Edits to a nanobody modelled against an SgcJ/EcaC family oxidoreductase

Target, from Streptomyces phaeochromogenes (possibly one domain of the protein): MGSAGSALPQLKRLIQRQADAWNRGDGTAFANTYAEDAEFITFDGTHLRGRPEMARNFQIYFDHYTKGTRLVFTKVPVTLRYPTPTTAVMITNGCVANPGEPECRPDSHSVQTYVAAHRERGWELVSFQNTRVQNLLPPPRT

Starting nanobody: QVQLVESGGGLVQAGGSLRLSCAASGSDISTYTVGWYRQAPGKQRELVAAILGGRITFYADSVKGRFTLSRDNAKNTVYLQMNSLKPEDTAVYYCNVVMSKEYWGQGTQVTVSS

Predicted starting complex, target first:
């Protein structure tokens, strides 16, 4: 970031707030770590647009699917690049741990792409996409 | 502006079936999150079923296996097929769509007699 140096400290605070919101099951707090107009794509391809949709969907997820789990960032950042002085692209690694378990679920290891924009209130997350890590499959048989 | 109109409620005996409709006008809702909620007298409104981001269906545990979401995008309408109805399913059922803000219908009454 030209104007204030690296975006990394602010981005780290935002993703820590995401983990905190996930860990307590707060969909609104999770959505509030994103810009009002942000685009969010889950690991399964569900596309959420803006804070209201994110908040509702994450509240359903936290209440019914991810209750008691912990969101863990294992590497922050893998990459941080600035395509323009006001745009940042950050790649991270993360996973999810079950209640009371020290290690992540093996099938939850994932790679995230975050896009952030520098706006009036500083760096804001404007896009997110999550990809789960999978082993290379053998070529299909003909 | 989006307007939602629920219909299809009524009185039915336990074990019966009803199909609720949520017809939307003003905007295409086919790719957005649409939910069915219900509120019994003196109770808090609760989520029953939802189409998350227009793609993935969710069902509350209390209705799983008995209720089915579907949609007709040409009619901009979402349906809730309710089978094996129980007296505890008695409530006003509301449709909700979440876009830049939340839109709610007026609700339709479902009454299940024992």
């Amino acid at each position: 970031m030209g104007s204030a140096g690296s975006a990394l400290p602010q981005l780290k605070r935002l993703i820590q707030r995401q983990a905190d919101a996930w860990n307590r099951g707060d969909g609104t707090a999770f959505a509030n770590t994103y810009a009002e107009d942000a685009e969010f794509i889950t690991f399964d391809g569900t596309h959420l647009r803006g804070r209201p949709e994110m908040a509702r969907n994450f509240q359903i997820y936290f209440d019914h699917y991810t209750k008691g789990t912990r969101l863990v960032f294992t590497k922050v950042p893998v990459t941080l690049r600035y395509p323009t002085p006001t745009t940042a692209v950050m790649i991270t690694n993360g996973c999810v741990a079950n209640p009371g378990e020290p290690e992540c679920r093996p099938d939850s290891h994932s790679v995230q792409t975050y896009v952030a924009a520098h706006r009036e209130r500083g760096w804001e997350l404007v896009s997110f996409q999550n990809t789960r890590v999978q082993n290379l499959l053998p070529p299909p048989r003909t | 502006q989006v307007q939602l109109v629920e219909s299809g409620g009524g009185l039915v005996q336990a074990g019966g079936s009803l199909r609720l409709s949520c017809a939307a006008s003003g905007s295409d809702i086919s790719t957005y999150t649409v939910g069915w909620y219900r509120q019994a007298p003196g109770k808090q409104r609760e989520l029953v079923a939802a189409i998350l981001g227009g793609r993935i269906t969710f069902y509350a545990d209390s209705v799983k296996g008995r209720f089915t979401l579907s949609r007709d995008n040409a009619k901009n309408t979402v349906y809730l097929q309710m089978n094996s109805l129980k007296p505890e399913d008695t409530a006003v059922y509301y449709c909700n769509v979440v876009m830049s803000k939340e839109y709610w219908g007026q609700g339709t009454q479902v009454t299940v007699s024992s």

The site comprises target residues Pro52, Glu53, Arg56, Asn57, Ile60, His64 and Tyr65 in helices, Gly45, Thr46 and Arg49 in strands, and Asp44 in a loop. Each chain is numbered sequentially, without an antibody numbering scheme. All structures and binding effects here are model predictions, and experiments might give different results. Each trial edits the incumbent, the best design so far, and is compared with it.

Trial 1. L52R/R55Y/S100T ranks far lower, and the starting design remains the incumbent. In CDR2, Leu52 lies against target Asn57, Ile60 and Tyr61, while Arg55 rests on target Gly45 and hydrogen-bonds to the backbone of target Asp44. Ser100 in CDR3 only grazes target Pro52. The variant cannot be placed reliably. A charge on a largely nonpolar patch and loss of the arginine's bond are both plausible causes.

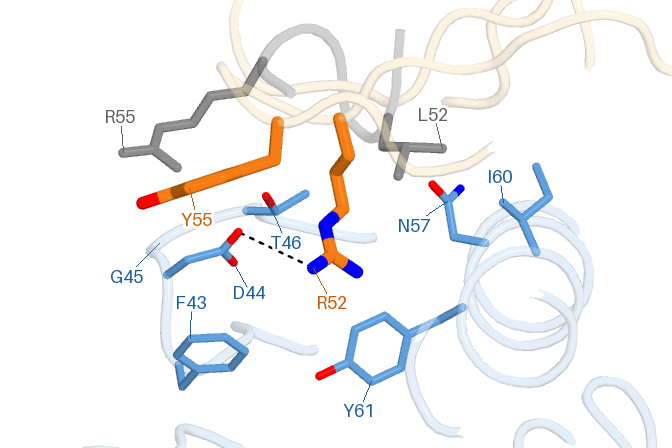
L52R and R55Y near target Asp44, Gly45, Asn57, Ile60 and Tyr61, with old side chains gray, new ones orange and target residues blue. Here and below, any dashes link polar atoms that lie close in one sampled model; some don't hold up in repeat predictions, and the text doesn't count them.

Trial 2. T31W/A50L/V98M is computed to be strongly unfavorable. In the incumbent, CDR1 Thr31 hydrogen-bonds to target Arg49, CDR2 Ala50 brushes target Ile60, and CDR3 Val98 sits against target Pro52, Glu53 and Arg56. No dependable binding mode emerges for the variant. All three replacements are larger, so crowding is possible, but no single edit can be blamed.

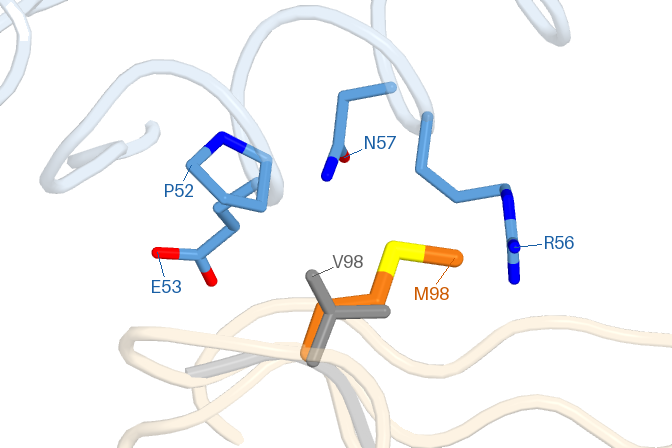
V98M near target Pro52, Glu53, Arg56 and Asn57, with the variant laid onto the incumbent's pose.

Trial 3. Y32H leaves predicted affinity about the same and is not retained. The CDR1 tyrosine leans on target Arg49, whereas the histidine hydrogen-bonds to target Glu53. The smaller, more polar ring appears to trade one interaction for another of similar worth.

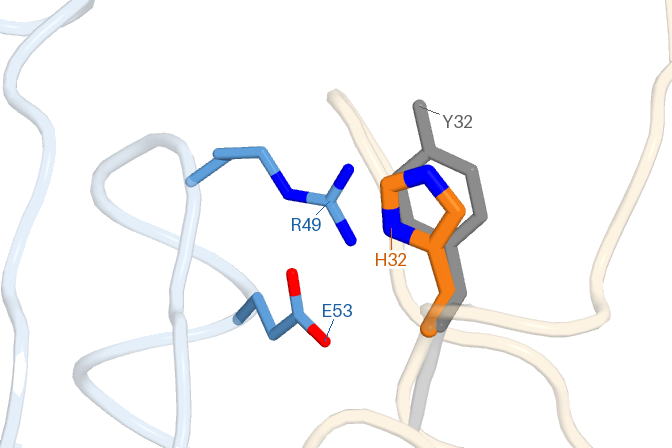
Y32H beside target Arg49 and Glu53.

Trial 4. With T33S/F58R/E102K, predicted affinity is much lower and the binder's position is uncertain. Incumbent Thr33 in CDR1 hydrogen-bonds to target Glu53 and Asn57, Phe58 in CDR2 covers target Ile60, His64 and Tyr65, and Glu102 in CDR3 forms a salt bridge with target Arg56. Lysine would face that arginine with a like charge, and Arg58 would bring charge to a mostly nonpolar surface. Either could contribute, as could the loss of the threonine's methyl group.

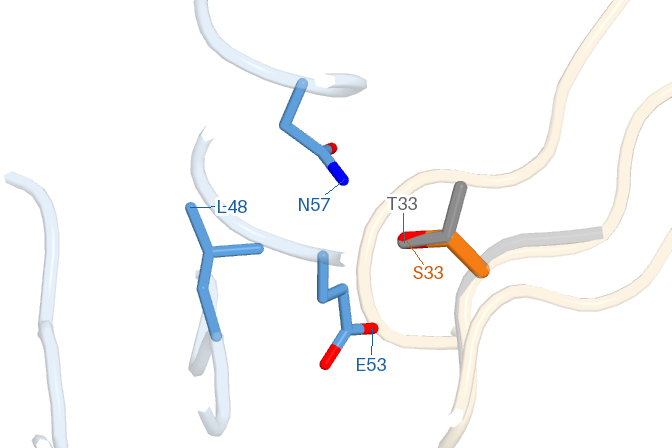
T33S near target Leu48, Glu53 and Asn57, with the variant superimposed on the incumbent's pose.

Trial 5. T57I ranks level with the incumbent and is not adopted. Thr57 in CDR2 makes only glancing contact with target Tyr65, and isoleucine has no persistent contact at all. Its added hydrophobic surface seems to find nothing on the target to cover.

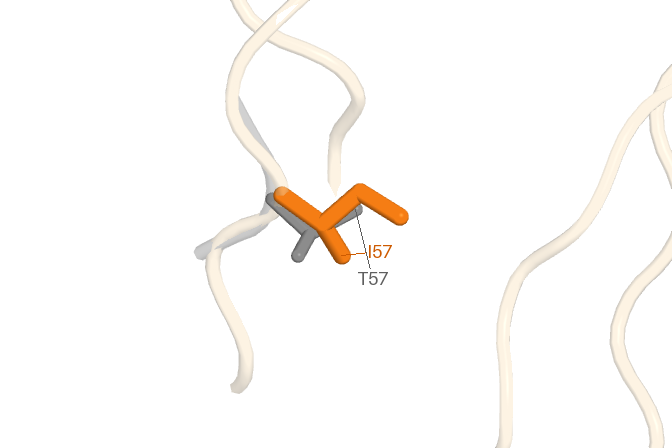
T57I, with no target residue close enough to be drawn.

Trial 6. Y32D/G53A ranks far lower and yields no trustworthy complex. Binder Tyr32 had rested on target Arg49, and Gly53 in CDR2 had skimmed target Thr46, His47, Leu48, Glu53 and Asn57. Aspartate removes the ring and may be repelled by target Glu53, which histidine reached from this position. Alanine may crowd the gap or alter the CDR2 turn. The two effects are not separated.

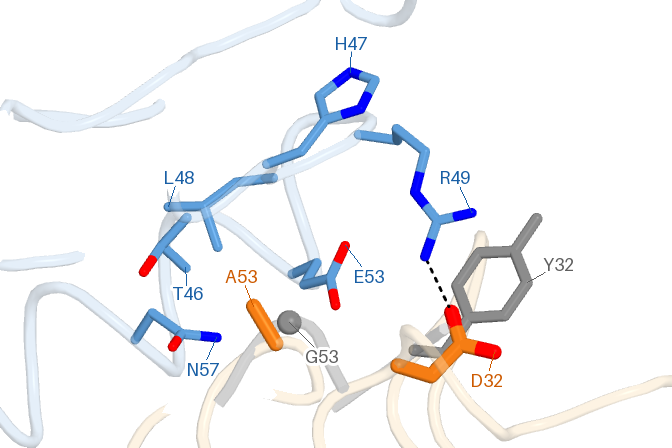
Y32D and G53A near target Thr46, His47, Leu48, Arg49, Glu53 and Asn57.

Trial 7. F58I is computed to be favorable and gives a new incumbent. Where phenylalanine spanned target Ile60, His64 and Tyr65, isoleucine keeps only His64. Framework Leu47 shifts from target Ile60 to His64, binder Tyr32 gains contact with target Glu53, and binder Arg55 with target Thr46. Binder Thr33 loses its hydrogen bonds to target Glu53. The smaller side chain may let the nanobody settle differently, since its own contacts do not explain the gain.

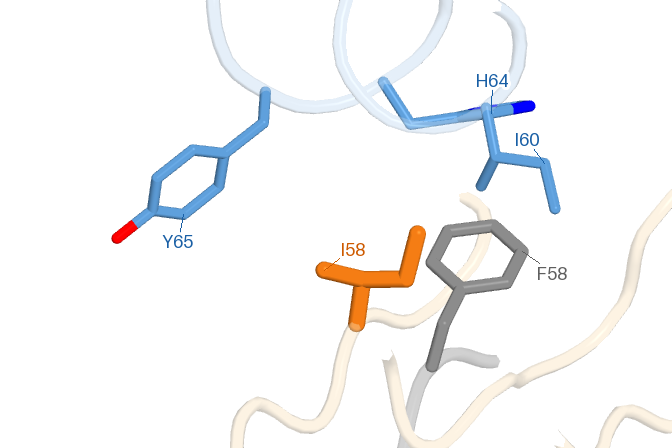
F58I beside target Ile60, His64 and Tyr65.

Trial 8. T33N/I56M has a much lower predicted affinity and is discarded. In the incumbent, Thr33 still hydrogen-bonds to target Asn57, and Ile56 in CDR2 lies against target Asp44 and Tyr65. The variant's placement is unresolved. Both edits remove β-branched side chains, which could loosen the loops, and asparagine may not reproduce the threonine's bonding geometry.

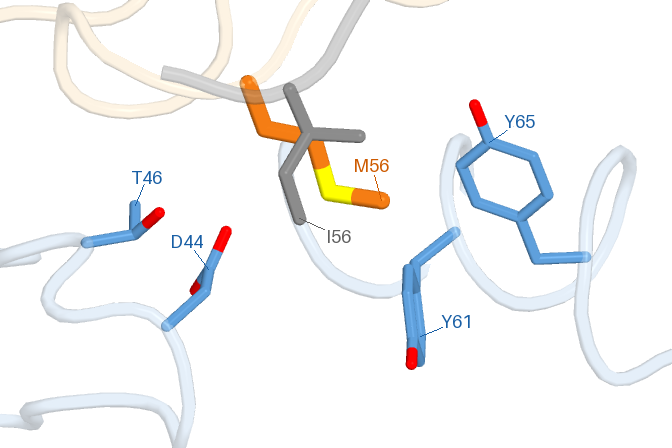
I56M near target Asp44, Thr46, Tyr61 and Tyr65.

Trial 9. G53H/S100E is computed to be highly unfavorable. Binder Gly53 lightly contacts target Thr46 and Asn57, and binder Ser100 just reaches target Pro52; the variant finds no convincing orientation. A rigid imidazole may be too bulky for the glycine's space, while glutamate adds negative charge in the neighborhood of target Glu53.

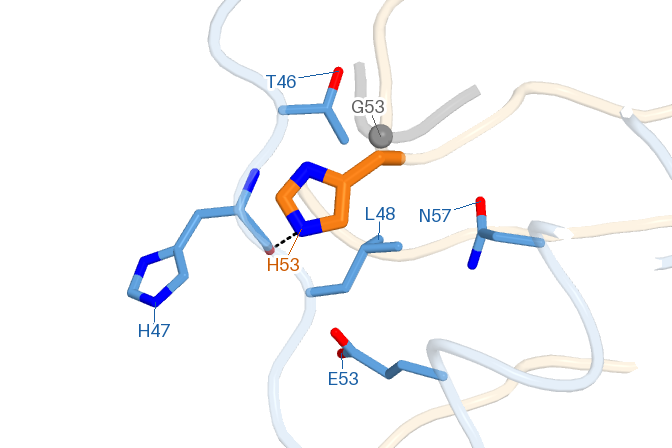
G53H near target Thr46, His47, Leu48, Glu53 and Asn57.

Trial 10. V98I/E102D ranks higher, and both edits join Ile58 in the incumbent. The partners of these CDR3 positions do not change. Ile98, like valine, lies against target Glu53 and Arg56, and Asp102, like glutamate, touches target Arg56 and forms a salt bridge with it. Isoleucine may fill the space more fully, and the shorter acid may hold the bridge with less flexibility. This trial cannot divide the credit.

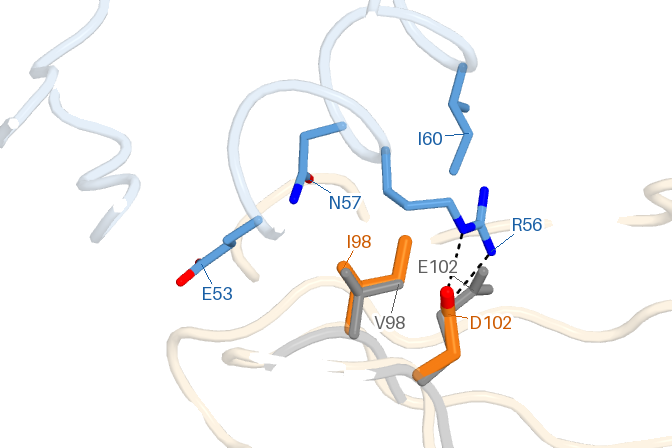
V98I and E102D near target Glu53, Arg56, Asn57 and Ile60.

Trial 11. For G53N/I56K, predicted affinity is lower, so neither edit is kept. Binder Asn53 goes beyond glycine's light touch, resting on target Thr46 and hydrogen-bonding to the backbone of target His47. Binder Lys56 retains isoleucine's contact with target Tyr65 but loses that with Asp44, forming no salt bridge to the acid. The new hydrogen bond may not repay this loss or the cost of replacing a flexible glycine.

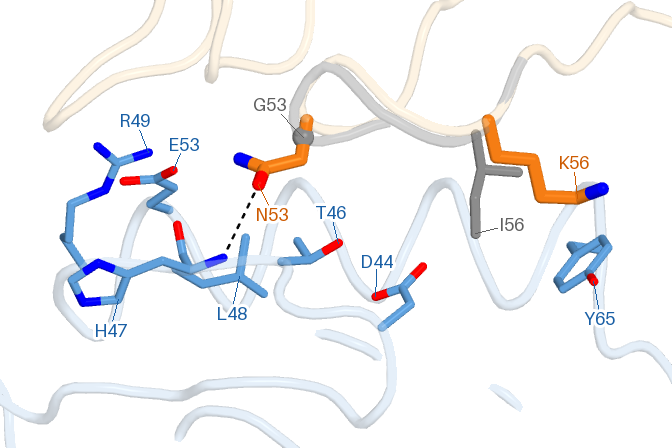
G53N and I56K near target Asp44, Thr46, His47, Leu48, Arg49, Glu53 and Tyr65.

Trial 12. G53N/S100N is computed to be roughly neutral, and the incumbent stands. Binder Asn53 again meets target Thr46 and bonds to the backbone of target His47. Binder Asn100, like serine, only grazes target Pro52. Asparagine evidently can fit at position 53, but the two edits either matter little or offset each other.

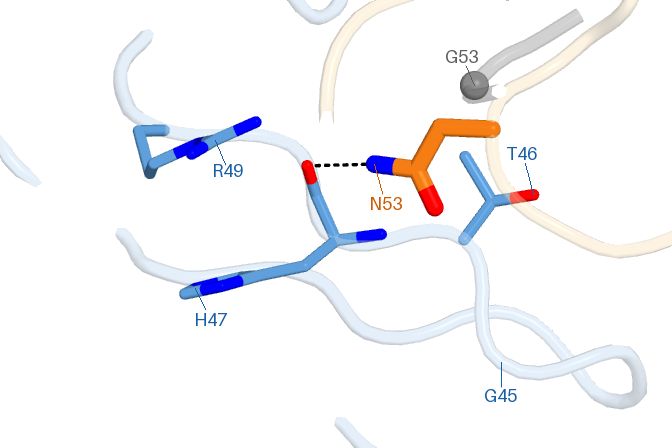
G53N beside target Gly45, Thr46, His47 and Arg49.

Trial 13. G53N/I58F ranks lower and is set aside. Binder Asn53 lies against target Thr46 and His47, with the same backbone bond, and binder Phe58 adds target Tyr65 to the His64 contact of isoleucine. Elsewhere, binder Leu47 leaves target His64, binder Arg55 stops resting on target Asp44, and binder Ile56 leaves target Tyr65. Gains at the edited positions thus seem to come at their neighbors' expense.

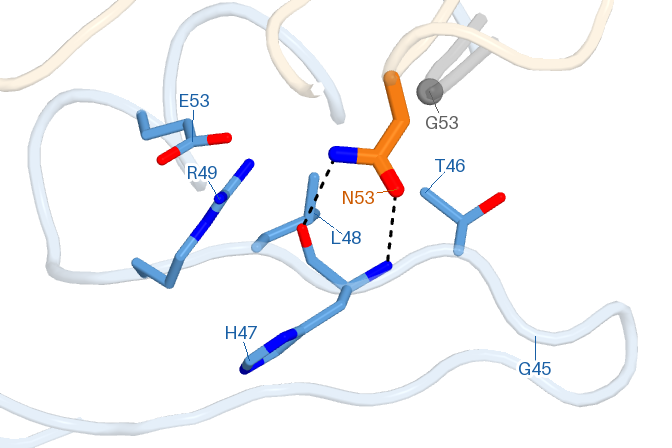
G53N near target Gly45, Thr46, His47, Leu48, Arg49 and Glu53.

Trial 14. G53Q/N96Y/I98S is computed to be very unfavorable, with no well-defined complex. In the incumbent, Gly53 skims target Thr46 and Asn57, CDR3 Asn96 brushes target Arg56, and Ile98 sits against target Glu53 and Arg56. Glutamine and tyrosine add bulk where room may be limited, and serine strips away nonpolar surface. Any of these could disturb the fit.

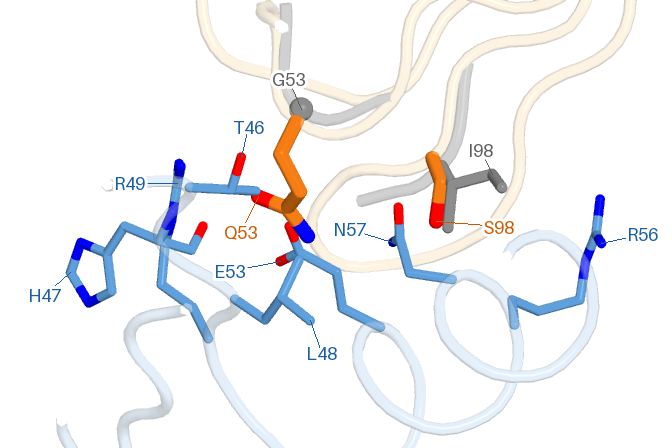
G53Q and I98S near target Thr46, His47, Arg49, Glu53, Arg56 and Asn57, with the variant overlaid on the incumbent's pose.

Trial 15. With I56K/I58F/S100N, predicted affinity is higher, and all three edits are carried forward. Binder Lys56 keeps target Tyr65 and gives up Asp44, binder Phe58 covers target His64 and now Tyr65, and binder Asn100 stays at the fringe of target Pro52. Binder Leu52 moves from target Ile60 to Tyr65, and binder Leu47 loses target His64. The lysine's aliphatic stem, the phenyl ring and the leucine may work together around the tyrosine. I56K and I58F each ranked lower when paired with G53N, so context appears to matter, although a contribution from S100N cannot be excluded.

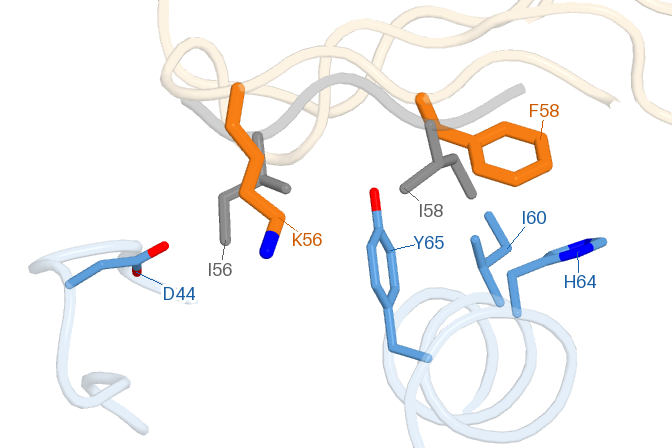
I56K and I58F near target Asp44, Ile60, His64 and Tyr65.

Trial 16. I98V ranks far lower, and isoleucine stays. Valine keeps target Glu53 and Arg56 and adds Pro52, while binder Thr33 regains contact and hydrogen bonds with target Glu53. However, binder Tyr32 loses target Glu53, binder Leu52 loses target Tyr65, and binder Arg55 loses its bond to the backbone of target Asp44. This single edit shows that the prediction depends strongly on Ile98 in this background, perhaps because its extra carbon sets an orientation that suits CDR2.

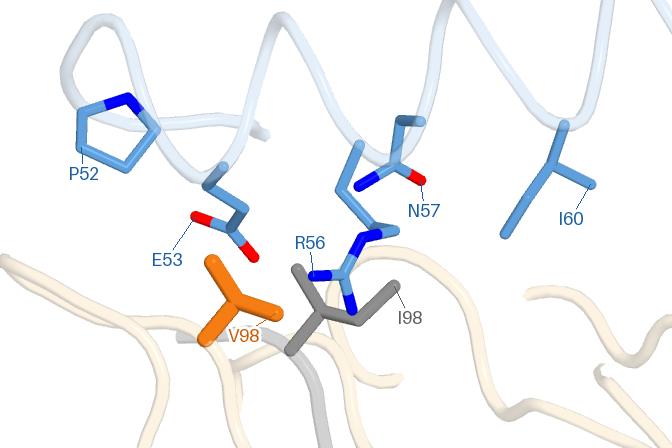
I98V near target Pro52, Glu53, Arg56, Asn57 and Ile60.

The best design overall comes from trial 15 and differs from the start by I56K/V98I/S100N/E102D, with position 58 back at phenylalanine. It ranks far higher than the starting nanobody, and its interface is predicted with moderate confidence.

Final nanobody: QVQLVESGGGLVQAGGSLRLSCAASGSDISTYTVGWYRQAPGKQRELVAAILGGRKTFYADSVKGRFTLSRDNAKNTVYLQMNSLKPEDTAVYYCNVIMNKDYWGQGTQVTVSS

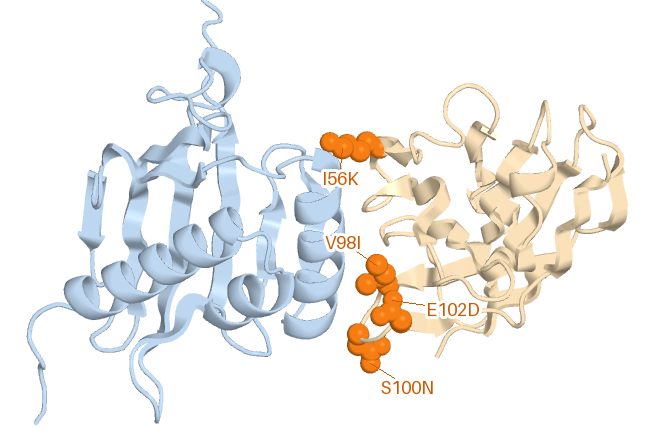
The whole final complex, with the target pale blue, the binder pale orange and side chains that differ from the start as orange spheres.

The predictions favor a binder that surrounds target Arg56 with an acid at position 102, hydrogen-bonding partners in Asn96 and framework Tyr37, and a branched hydrophobe at 98. Isoleucine over valine at 98 is the clearest single preference. Around target Ile60, His64 and Tyr65, they favor nonpolar surface from binder Leu47, Leu52, Phe58 and the stem of Lys56, although isoleucine at 58 ranks higher in the starting background. The best design also keeps binder Arg55 bonded to the backbone of target Asp44, binder Thr33 bonded to target Asn57, and a ring at binder position 32 beside target Glu53.

Glycine remains the safest choice at binder position 53, where no variant with a replacement ranks higher, and added hydrophobicity at 57 brings no predicted benefit. On the weaker evidence of combined edits, the predictions disfavor positive charge at binder positions 52, 58 and 102, acids at 32 and 100, bulk at 31, 50 and 96, and replacement of Thr33. A new contact is best judged by its effect on the whole interface, since several variants gain hydrogen bonds and still rank lower.